# Lecture notes: a helical minibinder on a DUF469 family protein

The surface that the binder covers is mixed in character. Its centre is a greasy patch of strand residues, with a tryptophan-bearing loop on one side and a helix rich in acidic residues on the other. Glycine and serine turns lie between them and expose backbone that can hydrogen bond. The target is a DUF469 family protein from Pseudomonadota, and the sequence shown may be one domain of it. The binder is a 76-residue helical minibinder. Every structure and every binding outcome below was computed; none was measured.

Target sequence: MLKPVSKPRSRRLRKKLHIDEFQQLGFRIEFKLRPGMTDAQEDNFWDEFILEAIEANQLLFAGSETGFVVPMGSVSATPEHQQRVQTWLKARLEVFSVNIGPLMDAWYPESL

Starting binder sequence: MAKKKWEEMSLPERYRKMQAPMYKNKEMSAEEIRFFLKVLKKAKQAIEDDEEKAEEFLDAYREGGAEAAEEYLEEQ

Co-folded model of the target and the binder:
């Protein structure tokens, strides 16, 4: 008779490490700003991007015209997050092109 | 309309302001992006868990960037 196998890690630890049921997906983004923008225009664009496209959707962003998005907390990014960020970027006159990458593991991207 | 001083900003406002220098760095590698995401999540967790520690972390970041903020955490 086999004893039930105890879980190797607590739920709290699995959540902290972003593993198993707490795997967190994110996505890459790539976009290009039109040439000829002043520093003030670029600063304004980035402030609005972070406030309106990222923080308003409970997301985090790191990078520049090539970057990565992951949600706050422990939830995974969703296709709706991808769509909201893409829609925001495509509505901007400053933005020349937009590419949204597939959902992927944000913390263990080389894990297969 | 005078700009707020850093000390007059709320922790969420400081958190937003710390992000501005990152997106001006157009030469970030994928590894650097992932590192900054880890720092941003640690800062957000600190704000939720311990506001005094969060304030010290954010002040370290403002004064010396991600390296100083990491040093602060290692000293804790």
């Amino acid at each position: 008779m086999l004893k039930p196998v105890s879980k190797p890690r607590s739920r709290r630890l699995r959540k902290k490490l972003h593993i198993d049921e707490f795997q967190q997906l994110g996505f890459r983004i790539e976009f290009k700003l039109r040439p000829g923008m002043t520093d003030a225009q670029e600063d304004n664009f980035w402030d609005e991007f972070i406030l309106e496209a990222i923080e308003a959707n409970q997301l985090l962003f790191a990078g520049s015209e090539t970057g990565f998005v992951v949600p706050m907390g422990s939830v995974s990014a969703t296709p709706e997050h991808q769509q909201r960020v893409q829609t925001w970027l495509k509505a901007r006159l400053e933005v020349f092109s937009v590419n949204i990458g597939p959902l992927m593991d944000a913390w263990y991207p080389e894990s297969l | 309309m005078a700009k707020k001083k850093w000390e007059e900003m709320s922790l969420p406002e400081r958190y937003r302001k710390m992000q501005a220098p990152m997106y001006k760095n157009k030469e970030m590698s994928a590894e650097e992006i992932r590192f900054f995401l880890k720092v941003l999540k640690k800062a957000k967790q600190a704000i939720e868990d311990d506001e005094e520690k969060a304030e010290e972390f954010l002040d370290a970041y403002r004064e010396g960037g991600a390296e100083a903020a990491e040093e602060y955490l290692e000293e804790q």

In the starting model, helix 2 of the binder did most of the work. Leu37 sat on the greasy patch (target Leu60, Phe61, Ala62, Phe68 and Val70) and touched target Trp107. Lys41 hydrogen bonded to target Gln24 and to the backbone of target Gly73. On helix 1, Gln19 rested on target Ile50 and hydrogen bonded to target Glu55. Each variant below was compared with the parent sequence, meaning the best design so far.

## p.Lys26Phe/p.Lys44Glu

Computed p.Lys26Phe/p.Lys44Glu versus the parent sequence: strongly negative for binding. The parent sequence was kept. Lys26, in a binder loop, had only grazed target Ser64, while Lys44, on helix 2, had lain against target Met72. The variant's model settled on no trustworthy placement, so its new contacts are unknown. One possible reason is that Glu44 put a negative charge near the target's acidic helix.

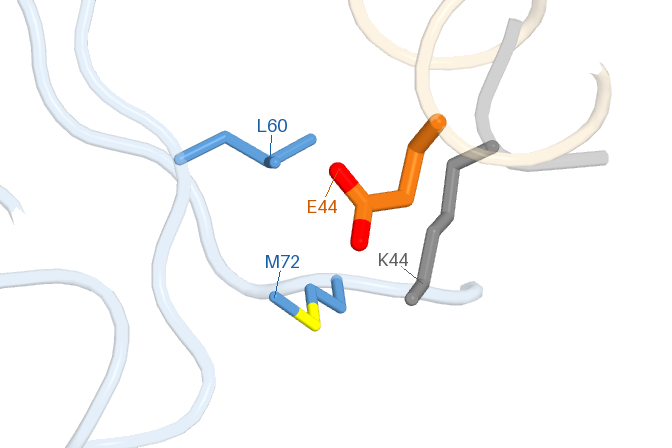
Close-up of p.Lys44Glu with target Leu60 and Met72; the old side chain is gray, the new one orange and the target's residues blue. These views use one predicted model apiece and draw its polar contacts as dashes; the text goes by what most predictions agree on, which may be fewer bonds.

## p.Tyr23His/p.Lys24Glu/p.Leu37Arg

Against the target, the p.Tyr23His/p.Lys24Glu/p.Leu37Arg variant was predicted to perform far worse than the parent sequence, which stayed in place. Tyr23 and Lys24, on helix 1, had made no steady contact. Leu37 had covered the greasy patch. No reliable pose emerged, but a charged arginine probably suited that nonpolar surface poorly.

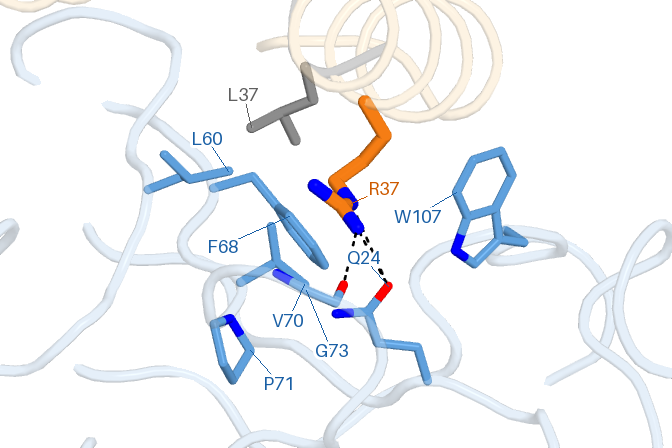
Close-up of p.Leu37Arg with target Gln24, Leu60, Phe68, Val70, Pro71, Gly73 and Trp107.

## p.Lys24Tyr/p.Asn25Gln/p.Lys26Tyr/p.Arg34Trp

Taken as a set, the p.Lys24Tyr/p.Asn25Gln/p.Lys26Tyr/p.Arg34Trp replacements may well have bound the target less tightly than the parent sequence, by prediction. They were not carried forward. Arg34, on helix 2, had touched target Pro109; the other three positions had contributed little or nothing. With the variant's placement uncertain, the contacts cannot say which of the four replacements did harm.

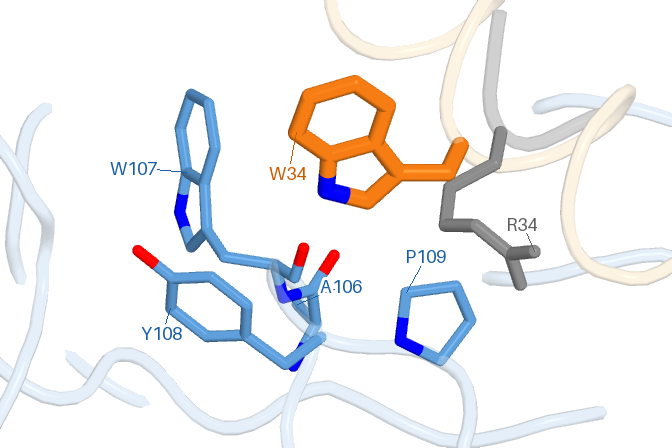
Close-up of p.Arg34Trp with target Ala106, Trp107, Tyr108 and Pro109.

## p.Leu37Arg/p.Leu40Ile

Computed p.Leu37Arg/p.Leu40Ile versus the parent sequence: strongly negative for binding, so the parent sequence remained. Leu40, one helical turn or so beyond Leu37, had come only loosely near target Phe61, and isoleucine is a similar greasy side chain. Again the model gave no dependable pose. Arginine at position 37 had now featured in two strongly negative variants, which fits the idea that charge is unwelcome there, though neither variant tested it alone.

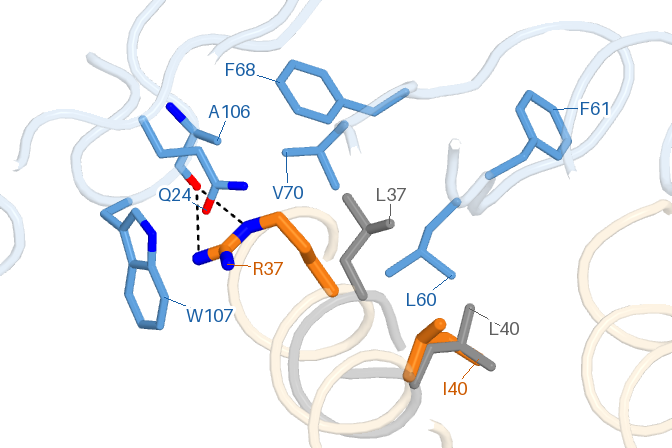
Close-up of p.Leu37Arg/p.Leu40Ile with target Gln24, Leu60, Phe61, Phe68, Val70, Ala106 and Trp107.

## p.Ile33Tyr/p.Lys44Leu

Against the target, the p.Ile33Tyr/p.Lys44Leu variant was predicted to perform far worse than the parent sequence, and it was dropped. Ile33, on helix 2, had sat on target Phe68, and Lys44 on target Met72. The new pose could not be trusted. Tyrosine is much bulkier than isoleucine and may not have fitted, but the leucine at position 44 could equally have been to blame.

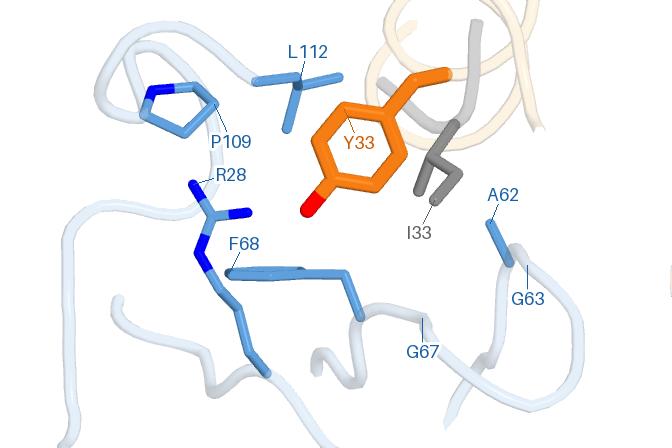
Close-up of p.Ile33Tyr with target Arg28, Ala62, Gly63, Gly67, Phe68, Pro109 and Leu112.

## p.Gln19Val/p.Met28Thr/p.Ile33Trp/p.Leu40Thr

Taken as a set, the p.Gln19Val/p.Met28Thr/p.Ile33Trp/p.Leu40Thr replacements may well have bound the target less tightly than the parent sequence, by prediction. The parent sequence stood. Gln19 had paired a hydrogen bond to target Glu55 with contact on target Ile50, and Met28, in a loop, had touched target Gly63. The model was unsure where this variant sat. Valine's side chain cannot hydrogen bond, so the loss of that link is one plausible cause among four changes.

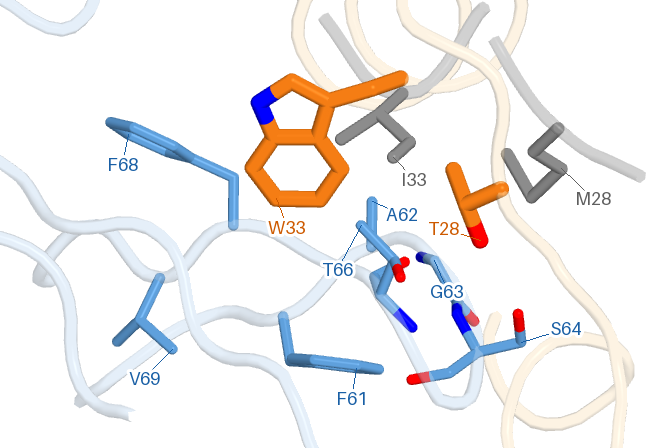
Close-up of p.Ile33Trp and p.Met28Thr, with the variant laid onto the earlier design's pose and target Phe61, Ala62, Gly63, Ser64, Thr66, Phe68 and Val69 drawn.

## p.Ala20Leu/p.Arg34Phe

Computed p.Ala20Leu/p.Arg34Phe versus the parent sequence: strongly positive for binding. This variant became the new parent sequence. Ala20, on helix 1, had touched nothing steadily; Leu20 came loosely near target Asp43, Trp46 and Asp47. Arg34 had met only target Pro109, whereas Phe34 covered target Phe68, Ala106, Pro109 and Leu112. Met22 and Tyr23 also gained contacts, although Gln19 lost its bond to target Glu55. An aromatic ring probably suited this nonpolar corner better than a charge, but the two replacements were not separated.

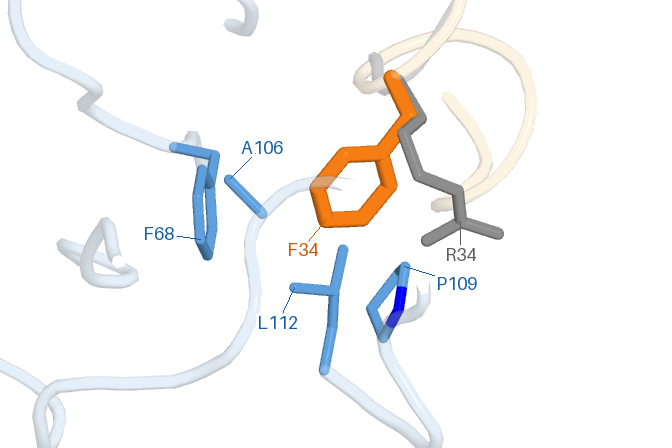
Close-up of p.Arg34Phe with target Phe68, Ala106, Pro109 and Leu112.

## p.Tyr15Phe/p.Ala30Glu

Against the target, the p.Tyr15Phe/p.Ala30Glu variant was predicted to perform worse than the parent sequence, so neither replacement was kept. Tyr15, on helix 1, had hovered near target Glu55 and Leu60; Phe15 held no steady contact. Ala30, on helix 2, had rested on target Leu112, while Glu30 came only loosely near target Arg28. Lys44 gained a salt bridge with target Glu55 but left target Met72. Opposite charges at Glu30 and Arg28 had perhaps not come close enough to repay the lost greasy contact.

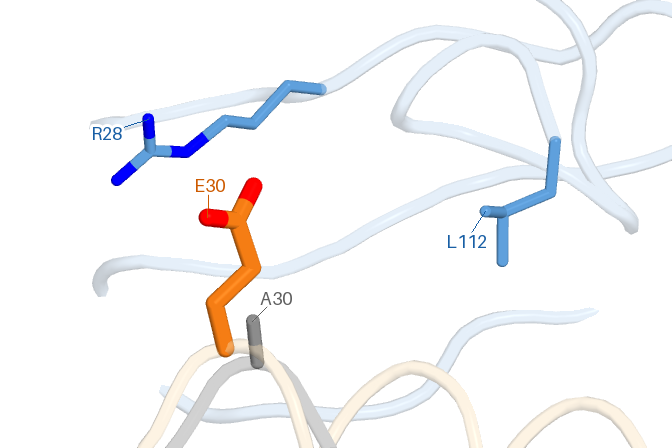
Close-up of p.Ala30Glu with target Arg28 and Leu112.

## p.Tyr23Arg/p.Leu37Ala/p.Ala46Leu

Taken as a set, the p.Tyr23Arg/p.Leu37Ala/p.Ala46Leu replacements may well have bound the target less tightly than the parent sequence, by prediction. The parent sequence was retained. Tyr23 had touched target Trp46, Ile50 and Phe61; Arg23 kept Trp46 and formed a salt bridge with target Asp47. Ala37 only skimmed target Ala62 and Phe68, and position 46 faced no target residue before or after. Arg16 also lost its contacts with target Ile50, Leu51 and Glu55. The lost contacts may have outweighed the new salt bridge.

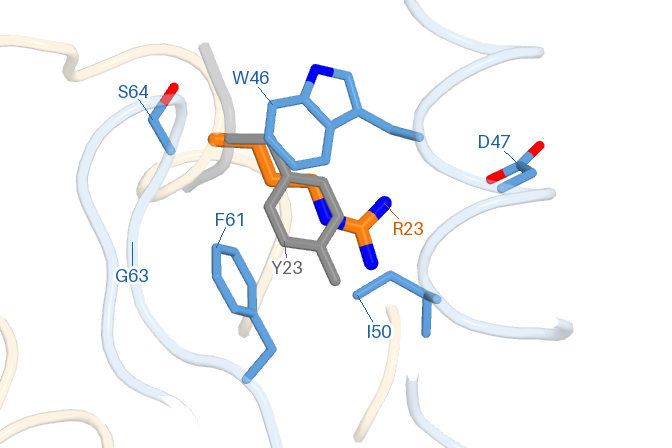
Close-up of p.Tyr23Arg with target Trp46, Asp47, Ile50, Phe61, Gly63 and Ser64.

## p.Tyr23Asp/p.Lys24Asp/p.Ile33Leu/p.Leu37His

Computed p.Tyr23Asp/p.Lys24Asp/p.Ile33Leu/p.Leu37His versus the parent sequence: strongly negative for binding, and the parent sequence was unchanged. Lys24 had formed a salt bridge with target Asp43, Ile33 had sat on target Ala62, and Leu37 on the greasy patch. No firm pose was found. Two new aspartates near an acidic helix would be expected to repel it, though histidine at position 37 may also have hurt.

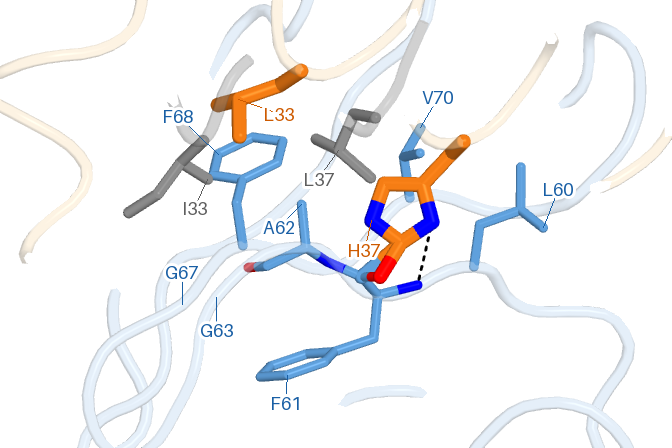
Close-up of p.Leu37His/p.Ile33Leu with target Leu60, Phe61, Ala62, Gly63, Gly67, Phe68 and Val70.

## p.Tyr15Phe/p.Met22Gln/p.Ala30Glu/p.Leu37Ala

Against the target, the p.Tyr15Phe/p.Met22Gln/p.Ala30Glu/p.Leu37Ala variant was predicted to perform better than the parent sequence, and it took over that role. The binder shifted on the surface. Phe15 now lay on target Leu60, and Glu30 formed a salt bridge with target Arg28. Ala37 kept only target Phe68, and Gln22 gave up target Ala62 and Gly63. Gln19 regained target Ile50 and Glu55, and its side chain bonded to the backbone of target Phe61. The new polar links may have repaid the lost greasy contact, but credit belongs to the set.

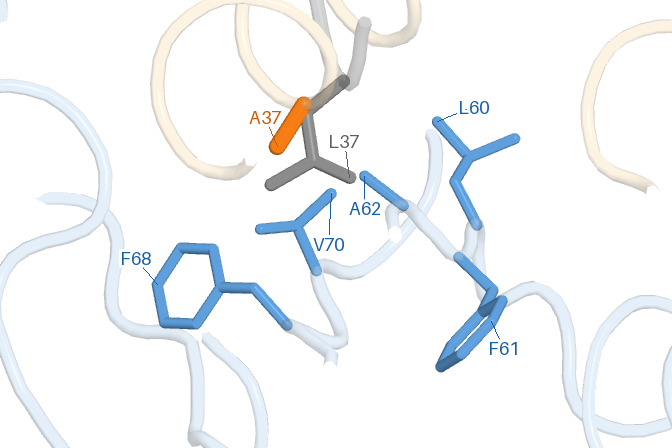
Close-up of p.Leu37Ala with target Leu60, Phe61, Ala62, Phe68 and Val70.

## p.Arg16Lys/p.Gln22Val

Taken as a pair, the p.Arg16Lys/p.Gln22Val replacements may well have bound the target much less tightly than the parent sequence, by prediction. They were set aside. Arg16, on helix 1, had touched target Ile50, Leu51 and Glu55; Lys16 kept Ile50, added target Asp47 and lost the other two. Val22 made no steady contact. Lysine keeps the positive charge but is smaller than arginine, which may explain the poorer coverage.

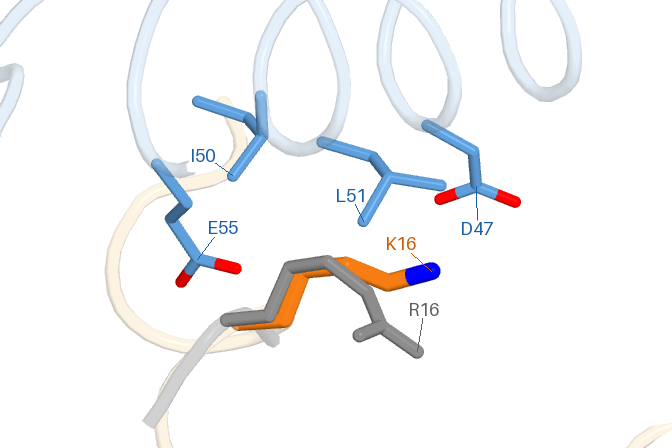
Close-up of p.Arg16Lys with target Asp47, Ile50, Leu51 and Glu55.

## p.Tyr23Arg/p.Met28Pro/p.Asp59Asn

Computed p.Tyr23Arg/p.Met28Pro/p.Asp59Asn versus the parent sequence: positive for binding. All three replacements were carried forward. Tyr23 had been idle since the binder shifted, and Arg23 formed a salt bridge with target Asp43. Pro28 rested on target Gly63, which Met28 had only grazed, and the backbone of Lys26 gained a hydrogen bond to target Ser64. Position 59, on helix 3, stayed clear of the target. Attraction between opposite charges at Arg23 and Asp43 is a likely contributor.

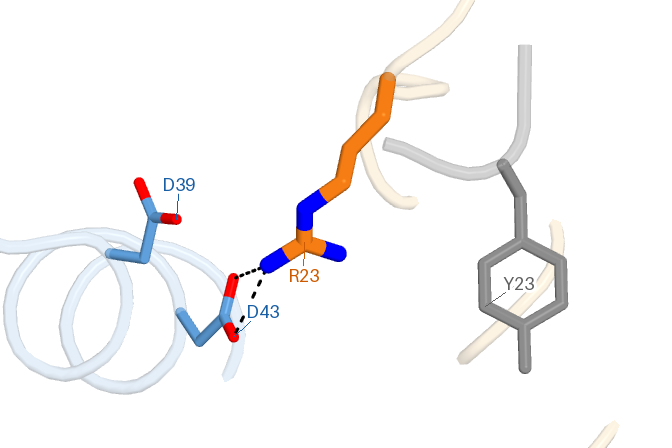
Close-up of p.Tyr23Arg with target Asp39 and Asp43, the old binder laid onto the new pose.

## p.Pro21Asp/p.Asp49Asn/p.Arg62Phe

Against the target, the p.Pro21Asp/p.Asp49Asn/p.Arg62Phe variant was predicted to perform on par with the parent sequence, which was kept. Pro21, on helix 1, had touched target Trp46 and Ser64; Asp21 touched nothing steadily. Positions 49 and 62 lay off the interface throughout. Gln22 gained target Gly63 and Arg23 gained target Trp46, while Lys26 lost its backbone bond and Ala37 its contact with target Phe68. Gains and losses may roughly have cancelled.

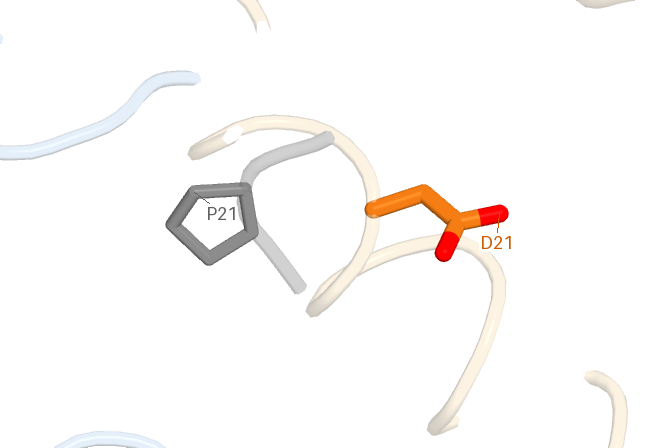
Close-up of p.Pro21Asp, the old binder laid onto the new pose; no target residue is close enough to be drawn.

## p.Pro21Ser/p.Glu70Asp

Taken as a pair, the p.Pro21Ser/p.Glu70Asp replacements may well have bound the target more tightly than the parent sequence, by prediction. They were carried forward. Ser21 also gave up target Trp46 and Ser64, and position 70, on helix 4, never met the target. Nearby, Gln22 settled on target Gly63 and its side chain bonded to that residue's backbone, while Arg23 gained target Trp46. These neighbouring gains may have mattered more than any contact from Ser21 itself.

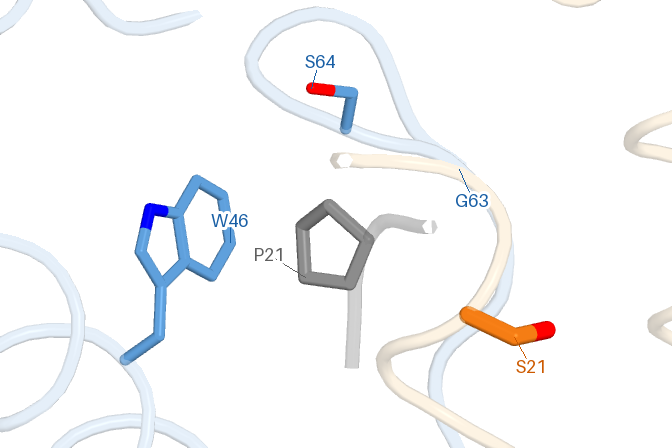
Close-up of p.Pro21Ser with target Trp46, Gly63 and Ser64.

## p.Gln19Arg/p.Gln22Arg/p.Phe34Leu/p.Lys38Gln

Computed p.Gln19Arg/p.Gln22Arg/p.Phe34Leu/p.Lys38Gln versus the parent sequence: strongly negative for binding. The parent sequence held. Arg19 formed a salt bridge with target Glu55 but lost target Ile50 and the bond to the backbone of target Phe61. Arg22 lost target Gly63, and Leu34 lost target Met104. Gln38 still bonded to the backbone of target Trp107. Arg16, meanwhile, lost its own salt bridge with Glu55, so the two arginines may have competed for one acid.

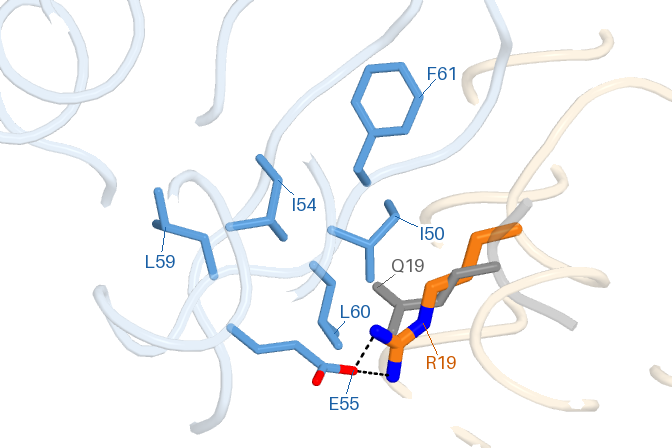
Close-up of p.Gln19Arg with target Ile50, Ile54, Glu55, Leu59, Leu60 and Phe61.

## p.Gln19Ser/p.Phe34Leu

Against the target, the p.Gln19Ser/p.Phe34Leu variant was predicted to perform worse than the parent sequence, and it was not adopted. Ser19 only brushed target Phe61 and Ala62, losing target Ile50 and both hydrogen bonds. Leu34 kept target Phe68 and Pro109 but not Met104. Serine is probably too short to replace glutamine's contacts, and leucine offers less surface than phenylalanine; the variant did not separate the two effects.

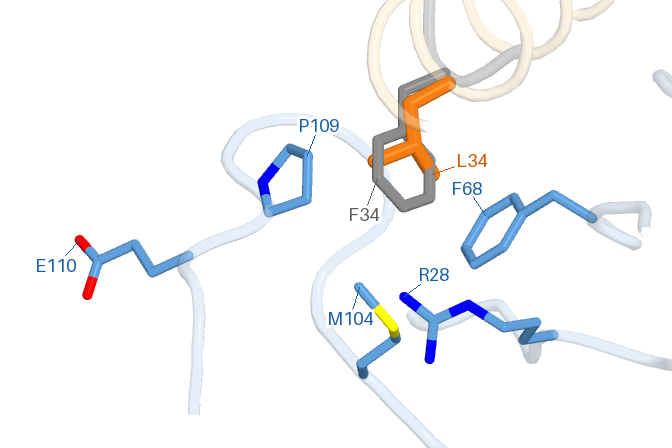
Close-up of p.Phe34Leu with target Arg28, Phe68, Met104, Pro109 and Glu110.

## The best design

The best design was the parent sequence that gained p.Pro21Ser/p.Glu70Asp. It was predicted to bind far better than the starting binder, with a confidently modelled interface.

Final binder sequence: MAKKKWEEMSLPERFRKMQLSQRKNKEPSEEEIFFFAKVLKKAKQAIEDDEEKAEEFLNAYREGGAEAADEYLEEQ

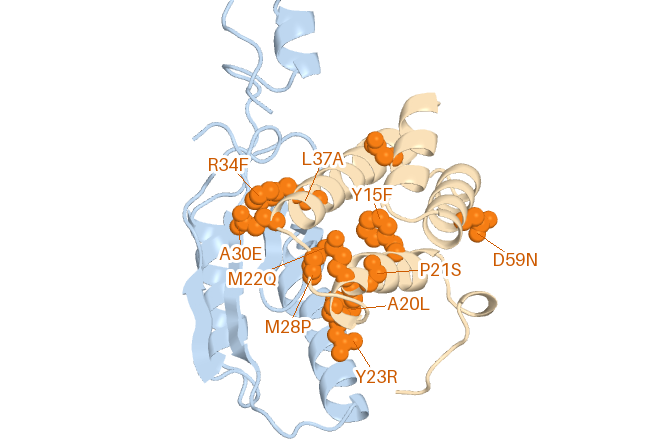
The whole final complex, with the target pale blue, the binder pale orange and the side chains that differ from the start shown as orange spheres.

## What this target wants from a binder

The predictions favored a greasy core on helix 2 framed by polar and charged residues. At position 34 they favored phenylalanine, which covered target Phe68, Met104 and Pro109; variants with leucine or tryptophan there lost, always alongside other replacements. Ile33 is best kept, since tyrosine, tryptophan and leucine all appeared in losing variants. Position 37 should stay nonpolar: arginine and histidine appeared only in losing sets, while alanine appeared in one losing set and one winning set.

On helix 1, Gln19 combined greasy contact with two hydrogen bonds, and no variant that replaced it gained. Arg16 served target Ile50, Leu51 and Glu55 better than lysine did. Arg23 and Glu30 matched opposite charges on target Asp43 and Arg28, yet each also appeared in a losing variant, so their value seemed to depend on the surrounding pose. Gln22 suited the exposed backbone of target Gly63.

Lys38 and Lys41 reached target backbone around the tryptophan loop; Lys41 was never varied, so its importance remains untested. The predictions gave no support for acidic residues at positions 23, 24 or 44, close to the target's acidic helix, or for charge at position 37. Because every variant combined replacements, these lessons are best treated as leads to test one at a time.